# Fitting a nanobody to a DUF4625 domain-containing protein

How can a binder cover an oily patch while satisfying the charges beside it? This site on a DUF4625 domain-containing protein from a Bacteroidota bacterium has aromatic and aliphatic side chains on its strands, flanked by loops with acidic groups and exposed backbone. Polar groups that lose their water on binding need new partners.

Every structure and binding effect described here comes from computational prediction, with no laboratory test behind it.

Target sequence: MKKFIPLISILTIIAFSCAKDQKATIRFCDFISLNEPCIGESTEFPVKSKVWVLLKLNTPSNGETITGNLYALNGNKKVFIGAQDFKLDPGESYAIDYMVFNDRGEFMVEFINEEGNSLVKKRIKIL

Starting nanobody: QVQLQESGGGLVQAGGSLRLSCAASGNINTIYRLGWYRQAPGKEREFVAAINGVFGPAYADSVKGRFTISRDNAKNTVYLQMNSLKPEDTAVYYCASNNKDYWGQGTQVTVSS

Predicted structure:
């Protein structure tokens, strides 16, 4: 009997290709140090807590500024609420800083380059 | 309140090697990144290498393959092994913590031709 390629395999390929089209990754952590990498990695955090944001670029920086735009999500609408610059030196491929969210809700962090191109975006829930 | 102290600089002939050290003290548990920077006379300070707890080491293109950053897990010290040194590597080398919040005083590296 000949086996057919399952539809799940096709969906897996598409999802893998979409993930490879991202130009960066975001991780959110409770705590970070040289000895204690990304502790408490999550997408949900308490209001007014320090949320460490780890940005990894797929290609090293040219020394351009990378901006983290913050949006509040309300149903299908997103509302810009602020921005935070993540500085990288030429040749660096990662940046680490923290954010503090003063309001509960669902938010999106989107990193853009100086040309306005979206590099990566990730949702975060503040409880 | 982090204090950083560089050491290991000196005079070396082109093609030679040096090993720099950056010793950290104070609130060391707040350190998540240590980076090496250098500044030659009349030039802007430039990135050399960095190490952190999450990602692998990063290097400027001008030093890749010649310089290696490392950390002793038991010590609050980061090292920069500099091999195949060139006259253009001549600079004061600085260690900086995190997003360049704290800096050492620097150590002079001079590479003669």
């Amino acid at each position: 009997m000949k086996k057919f390629i399952p539809l799940i395999s096709i969906l897996t390929i598409i999802a893998f290709s979409c993930a490879k089209d991202q130009k960066a990754t975001i991780r959110f952590c409770d705590f970070i140090s040289l000895n204690e990498p990304c502790i408490g990695e999550s997408t949900e955090f308490p209001v007014k807590s320090k949320v460490w944001v780890l940005l990894k670029l797929n290609t090293p920086s040219n020394g351009e500024t990378i901006t983290g735009n913050l949006y509040a999500l309300n149903g299908n609408k997103k509302v810009f609420i602020g921005a935070q610059d993540f500085k990288l030196d030429p040749g660096e491929s990662y940046a680490i800083d923290y954010m503090v969210f003063n309001d509960r809700g669902e938010f999106m962090v989107e990193f853009i380059n100086e040309e306005g191109n979206s590099l990566v975006k990730k949702r975060i829930k503040i409880l | 309140q982090v204090q950083l102290q560089e050491s290991g600089g000196g005079l070396v002939q082109a093609g030679g090697s040096l090993r720099l050290s950056c010793a950290a003290s104070g609130n060391i548990n707040t350190i998540y990144r240590l980076g090496w920077y250098r500044q030659a006379p009349g030039k802007e300070r430039e990135f050399v290498a960095a190490i952190n707890g999450v990602f692998g080491p990063a290097y400027a293109d001008s030093v890749k393959g010649r310089f290696t950053i490392s950390r002793d897990n038991a010590k609050n010290t980061v090292y920069l092994q500099m091999n195949s040194l060139k006259p253009e590597d001549t600079a004061v080398y600085y260690c900086a913590s995190n997003n360049k919040d704290y800096w050492g005083q620097g150590t002079q590296v001079t590479v003669s031709s």

Numbering is sequential along each chain and follows no antibody scheme. Each design is made from the best so far, the incumbent, and compared with it.

## Y32M/R33H/F55V

Binder Tyr32 rests against target Ile32, Ser33, Trp52 and Ile96, and binder Arg33 forms a salt bridge with target Glu92. Binder Phe55 covers target Leu54, Leu55, Lys56 and Tyr94. Does Y32M/R33H/F55V improve complementarity?

No, predicted binding worsens greatly, and the starting nanobody stays. No reliable binding arrangement emerges. Losing two aromatic rings and a charge pair could explain this, but their effects cannot be separated.

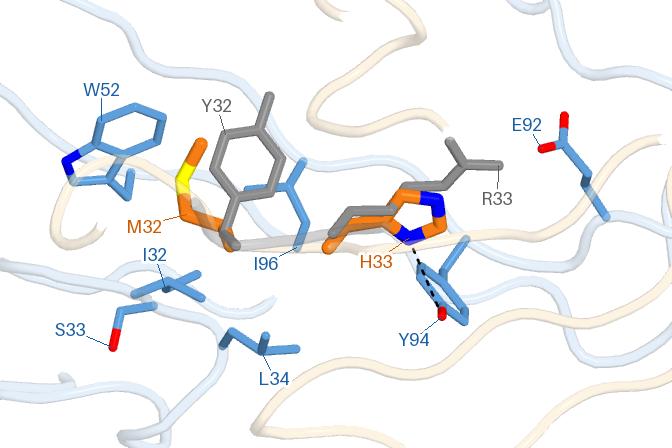
Y32M and R33H near target Ile32, Trp52, Glu92 and Ile96, with old side chains gray, new ones orange and target residues blue. Dashes in these pictures mark polar contacts in a single prediction; the text counts only contacts that most of the models share.

## I31S/R33Y/Y59D

Binder Ile31 lies against target Leu34, and their backbones share a hydrogen bond. Binder Arg33 pairs with target Glu92, while binder Tyr59 grazes target Gly91. If I31S/R33Y/Y59D were made, would binding suffer?

Yes, it is predicted to suffer badly, and the edits are dropped. The nanobody has no dependable placement. Arg33 is again replaced, which makes its loss a suspect without isolating it.

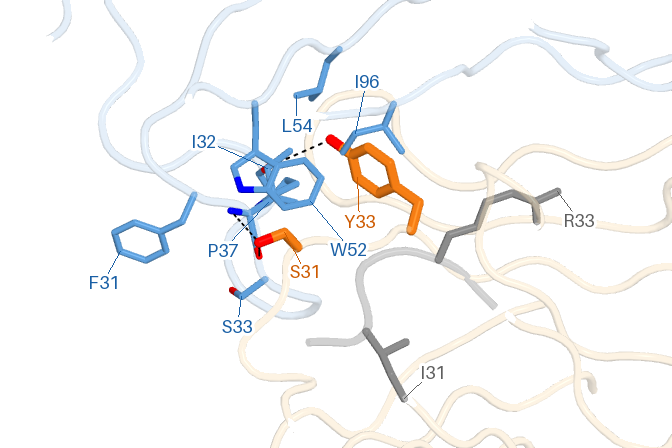
R33Y and I31S with target Phe31, Ile32, Ser33 and Trp52.

## Y32F/G53P/K100R

Binder Tyr32 sits on the patch around target Trp52, and binder Gly53 skims target Ser33, Leu34 and Pro37. In CDR3, Lys100 pairs with target Asp89. Is Y32F/G53P/K100R a tighter or a looser binder than the incumbent?

Tighter, by prediction, and it becomes the incumbent. Binder Phe32 keeps the tyrosine's contacts, suggesting that the hydroxyl is dispensable. Binder Pro53 presses on target Ser33 and Leu34, and Arg100 reaches both target Asp89 and Glu92. The added packing, a stiffer CDR2 and arginine's broader charged group may each contribute.

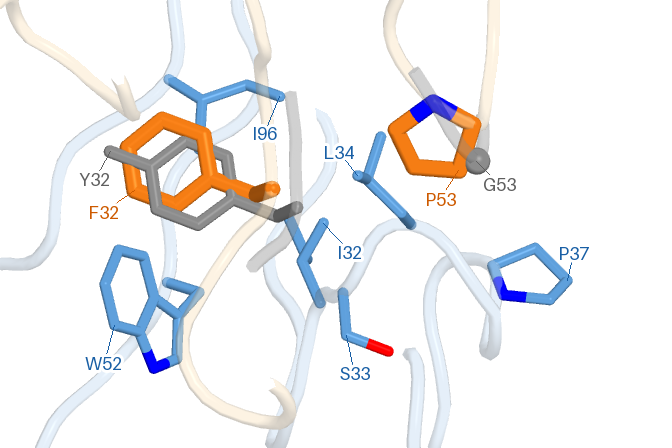
Y32F and G53P with target Ser33, Leu34, Trp52 and Ile96.

## N99A

Binder Asn99, in CDR3, hydrogen-bonds to the backbone of target Ile96. Should I prioritize N99A when choosing binders to make?

No, set it aside, because predicted binding falls steeply. No convincing complex forms. Alanine's methyl group cannot hydrogen-bond, so the link to the target strand is probably an anchor.

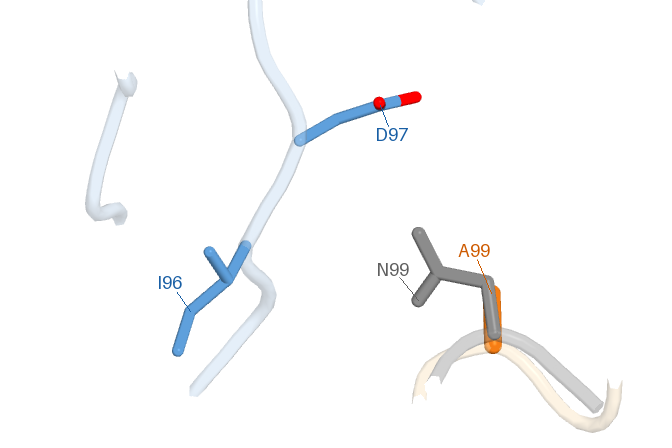
N99A with target Ile96 and Asp97.

## I31F/I51L/G56Y

Binder Ile31 holds target Leu34 through packing and a backbone bond. Binder Ile51 only brushes that leucine, and Gly56 in CDR2 has no regular partner. Does I31F/I51L/G56Y make the surfaces fit better?

No, modelled binding is much worse, so the incumbent stays. The nanobody's position becomes uncertain. A bulky ring at binder position 31 might disturb the backbone pairing, though either CDR2 edit could also be responsible.

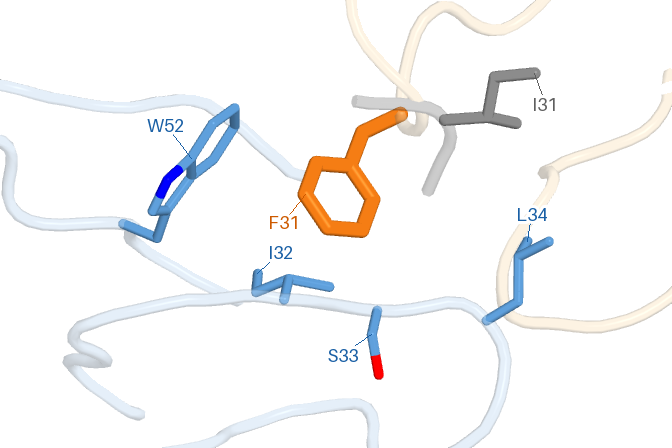
I31F with target Ile32, Ser33, Leu34 and Trp52.

## R100L

Binder Arg100 bridges target Asp89 and Glu92. If R100L were made, would binding suffer?

Yes, the predicted loss is large, and arginine is retained. Leucine finds no lasting contact with the target. Both salt bridges disappear, and a hydrocarbon side chain presumably offers this acidic loop little in return.

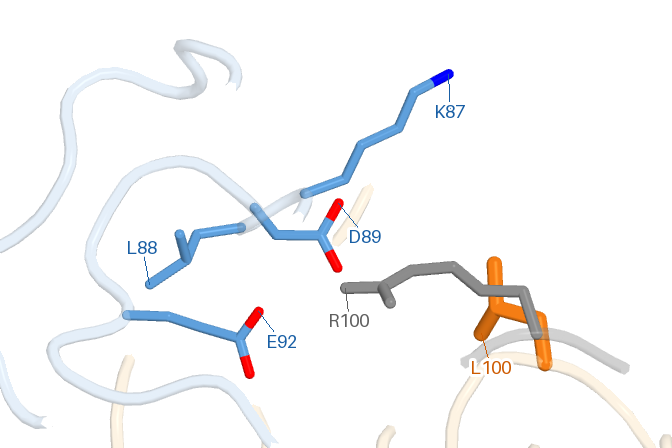
R100L with target Lys87, Asp89 and Glu92.

## F55H

Binder Phe55, in CDR2, now lies against target Leu54, Lys56 and Tyr94. Relative to the incumbent, does F55H bind more tightly or more loosely?

Far more tightly in the prediction, making it the new incumbent. Histidine keeps only the contact with target Tyr94, but binder Pro53 gains target Ile96 and binder Val54 gains target Tyr94. The smaller ring may let the loop settle closer, although the contacts alone hardly explain so large a gain.

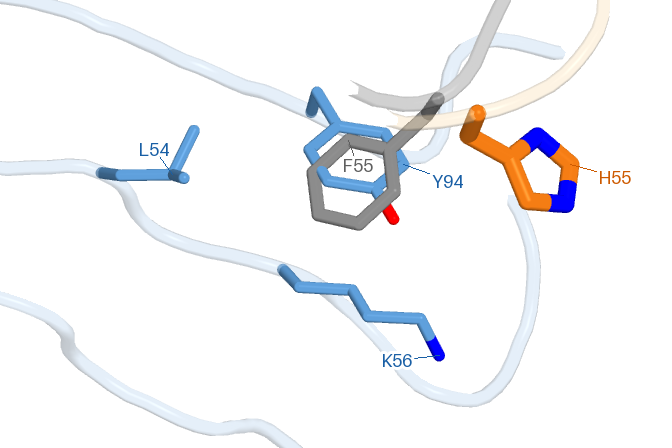
F55H with target Leu54, Lys56 and Tyr94.

## N29S/L34M/V54L

Binder Asn29 grazes target Phe31 and Ser33. Binder Leu34 meets the target's own Leu34, and binder Val54 touches target Leu54 and Tyr94. Does N29S/L34M/V54L deserve priority?

No, computed binding falls sharply, and the edits are discarded. The new leucine contacts target Pro37, Leu54 and Tyr94, and some packing appears elsewhere. However, binder Ser29 and Met34 have no stable partners, binder Phe32 leaves target Ser33, and binder Ile31 loses both its packing and its backbone bond with target Leu34. Releasing that target loop probably outweighs the gains.

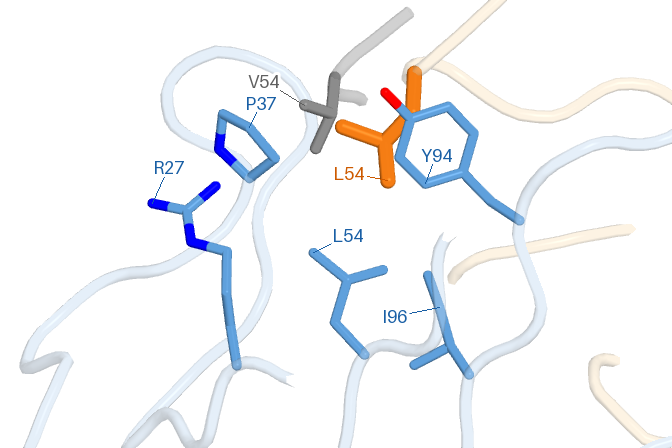
V54L with target Pro37, Leu54 and Tyr94.

## I31R

Binder Ile31, in CDR1, still lies against target Leu34 and bonds to its backbone. Does I31R improve complementarity?

No, predicted binding is far weaker, and isoleucine stays. No trustworthy docking remains. Arginine has the same backbone groups, so the likely trouble is a long, charged side chain beside the target's leucine.

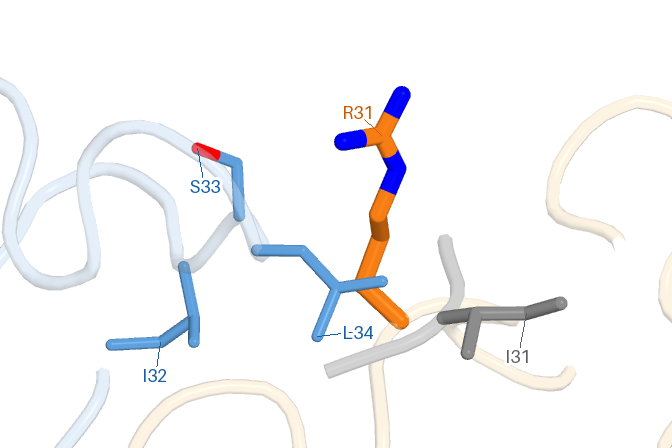
I31R with target Ile32, Ser33 and Leu34.

## A50Q/A58L/Y59P

Binder Ala50 just reaches target Glu92, binder Ala58 rests on it, and binder Tyr59 skims target Pro90 and Gly91. Would binding suffer with A50Q/A58L/Y59P?

Yes, it is expected to weaken, so the incumbent holds. Binder Gln50 hydrogen-bonds to target Asp89 and Glu92, binder Leu58 covers target Gly91 and Glu92, and the new proline has no consistent contact. Among other shifts, binder Arg33 loses a salt bridge it has acquired with target Asp89, and binder Pro53 leaves target Ile96. Glutamine may compete with arginine for the acids, although the three edits are not tested separately.

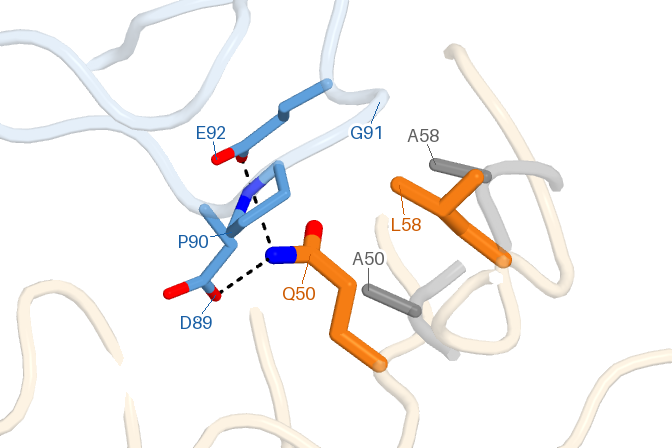
A58L and A50Q with target Asp89, Gly91 and Glu92.

## N29S/I51V/R100S

Binder Asn29 lightly touches target Phe31 and Ser33, as binder Ile51 does target Leu34. Binder Arg100 pairs with target Asp89 and Glu92. Is N29S/I51V/R100S tighter or looser than the incumbent?

Looser, as modelled, and it is not carried forward. Binder Ser29 and Val51 keep the same faint contacts, while Ser100 no longer engages the target. The missing salt bridges are the likeliest cause, in line with R100L.

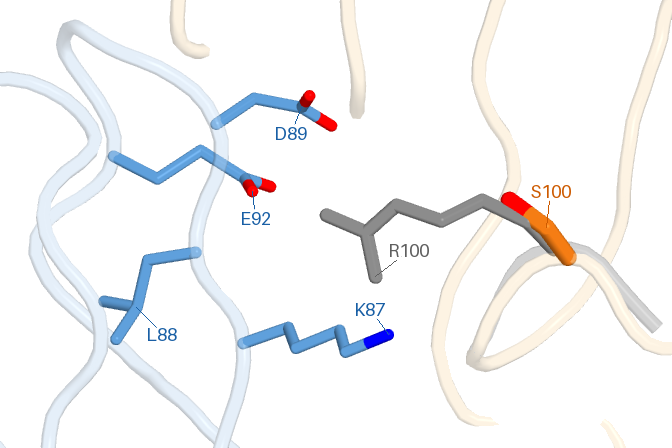
R100S with target Lys87, Asp89 and Glu92.

## N52Y/V54G/H55L

Binder Asn52, Val54 and His55 all lean on target Tyr94, and the valine also meets target Leu54. Should I prioritize N52Y/V54G/H55L?

Yes, predicted binding rises, and this design becomes the incumbent. Binder Tyr52 lies against target Tyr94 and Glu92 and hydrogen-bonds to the latter. Binder Leu55 covers target Leu54 and Tyr94, while the glycine only brushes target Pro37. Binder Pro53 and Arg100 gain target Ile32 and Lys87 respectively, though binder Phe32 loses target Ser33. Tyrosine's ring and hydroxyl plausibly suit this border between oily and acidic surfaces, but the credit belongs to the three edits together.

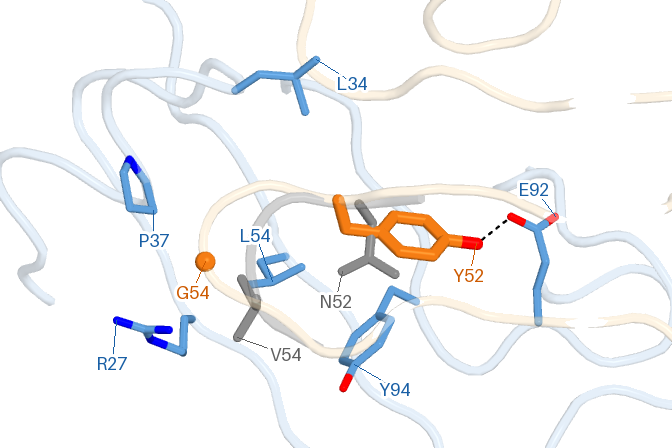
N52Y and V54G with target Pro37, Leu54, Glu92 and Tyr94.

## R33S

Binder Arg33, in CDR1, forms salt bridges with target Asp89 and Glu92. Does R33S give a more complementary interface?

No, computed binding worsens greatly, and arginine remains. The complex has no well-defined arrangement. Serine is short and uncharged, and this lone edit suggests that binder Arg100 cannot secure the acidic loop without Arg33.

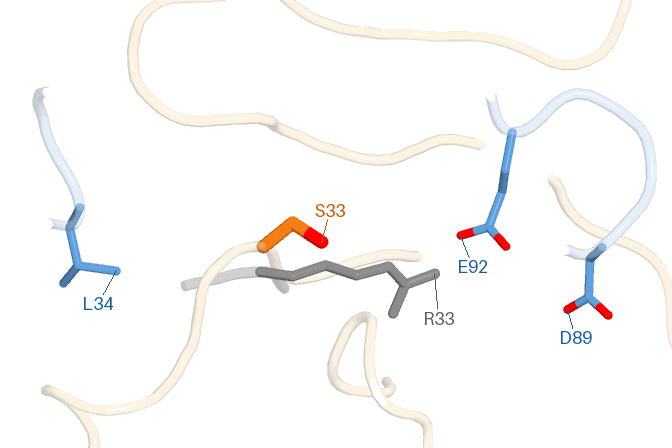
R33S with target Leu34, Asp89 and Glu92.

## N29Q

Binder Asn29 makes glancing contact with target Phe31, Ser33 and Asn35. If N29Q were made, would binding suffer?

No, it is predicted to hold about steady, and the incumbent is kept. Glutamine still grazes target Phe31 and Ser33. This position seems too peripheral for a slightly longer amide to matter.

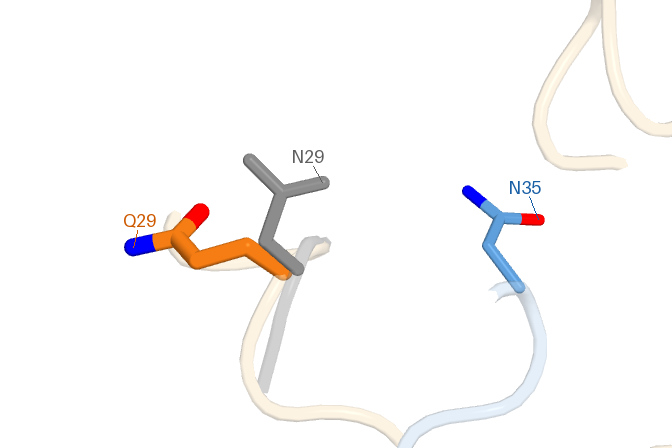
N29Q with target Asn35.

## L55V

Binder Leu55 sits against target Leu54 and Tyr94. Is L55V a tighter or a looser binder?

Neither, since predicted affinity roughly matches the incumbent's, and leucine stays. Valine keeps target Tyr94 and gives up target Leu54. As with F55H, reaching the target's leucine from this position appears optional.

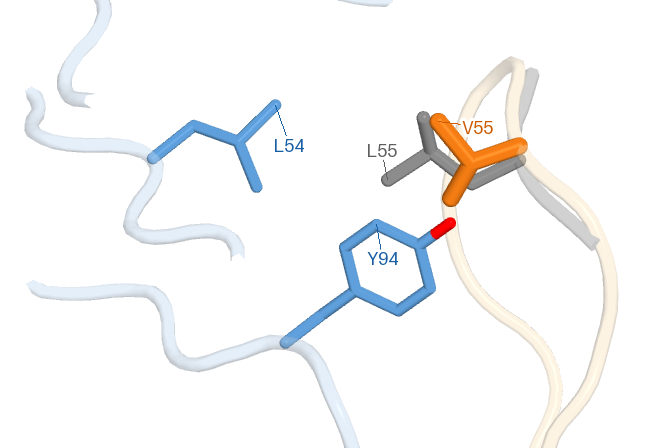
L55V with target Leu54 and Tyr94.

## N99D

Binder Asn99 maintains its hydrogen bond to the backbone of target Ile96. Is N99D worth prioritizing?

No, predicted binding falls, so asparagine is kept. Aspartate has a similar shape, but the bond is gone and its negative charge sits near target Asp97. Repulsion probably contributes, and both this edit and N99A point to a need for a hydrogen-bond donor.

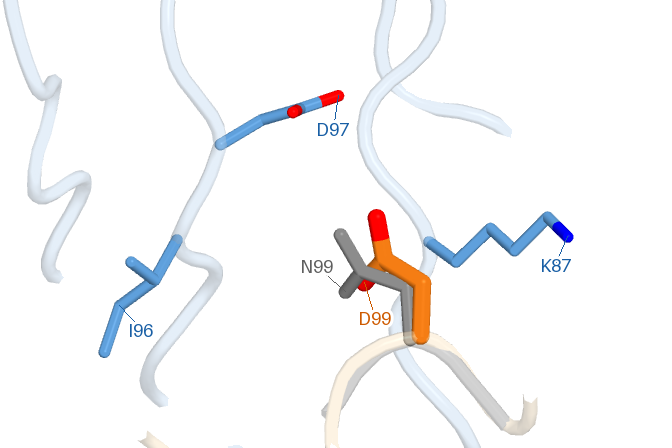
N99D with target Lys87, Ile96 and Asp97.

## T30S/P53F/L55D

Binder Thr30 has no persistent contact. Binder Pro53 nestles among target Ile32, Ser33, Leu34, Pro37 and Ile96, and binder Leu55 meets target Leu54 and Tyr94. Does T30S/P53F/L55D improve complementarity?

No, modelled binding worsens, and the incumbent stands. Binder Ser30 remains unengaged, while Phe53 trades target Ser33 for target Leu54 and Tyr94. Binder Asp55 forms a salt bridge with target Lys56 and a hydrogen bond with target Tyr94, and binder Arg100 leaves target Lys87. These contacts do not explain the decline. Losing proline's rigidity or stripping water from aspartate might.

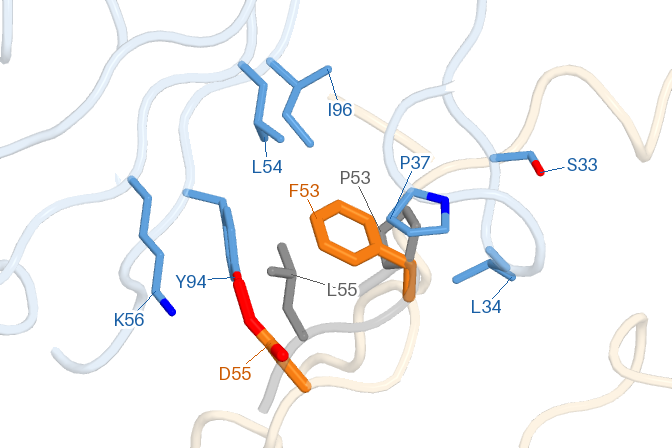
P53F and L55D with target Leu34, Leu54, Lys56 and Tyr94.

## Which design comes out ahead?

The best design is Y32F/N52Y/G53P/V54G/F55L/K100R, which is predicted to bind far better than the starting nanobody and has a confidently modelled interface.

Final sequence: QVQLQESGGGLVQAGGSLRLSCAASGNINTIFRLGWYRQAPGKEREFVAAIYPGLGPAYADSVKGRFTISRDNAKNTVYLQMNSLKPEDTAVYYCASNNRDYWGQGTQVTVSS

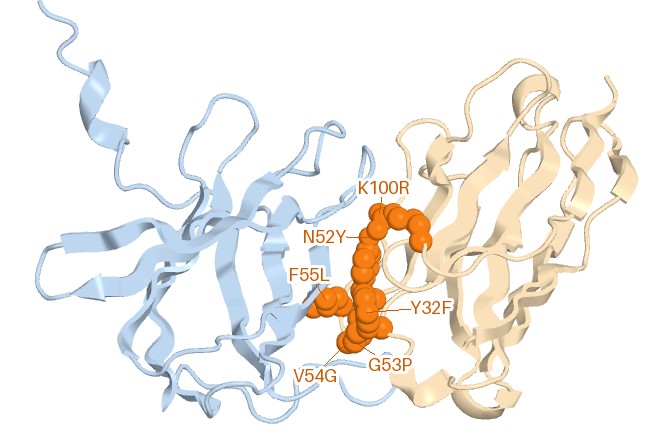
The whole final complex, with the target pale blue, the binder pale orange and side chains that differ from the start as orange spheres.

## What does this target want from a binder?

The predictions favor arginines at binder positions 33 and 100, facing target Asp89 and Glu92, and asparagine at binder position 99, bonding to the backbone of target Ile96. They also favor aliphatic Ile31 and Leu34 on the binder around target Leu34, with the backbone pairing intact. Single edits support the roles of positions 31, 33, 99 and 100. Framework residues Tyr37, Phe47 and Arg71 also touch the target but are untested.

For the oily patch and its rim, the favored binder combination is Phe32, Tyr52, Pro53 and Gly54, though none is tested alone. Binder position 55 seems to prefer something smaller than phenylalanine against target Tyr94, with leucine and valine about equal.

The predictions argue against removing either arginine, placing a long charged side chain at binder position 31, or putting an acid beside target Asp97. They also discourage adding contacts at the expense of the salt bridges and backbone hydrogen bonds already in place.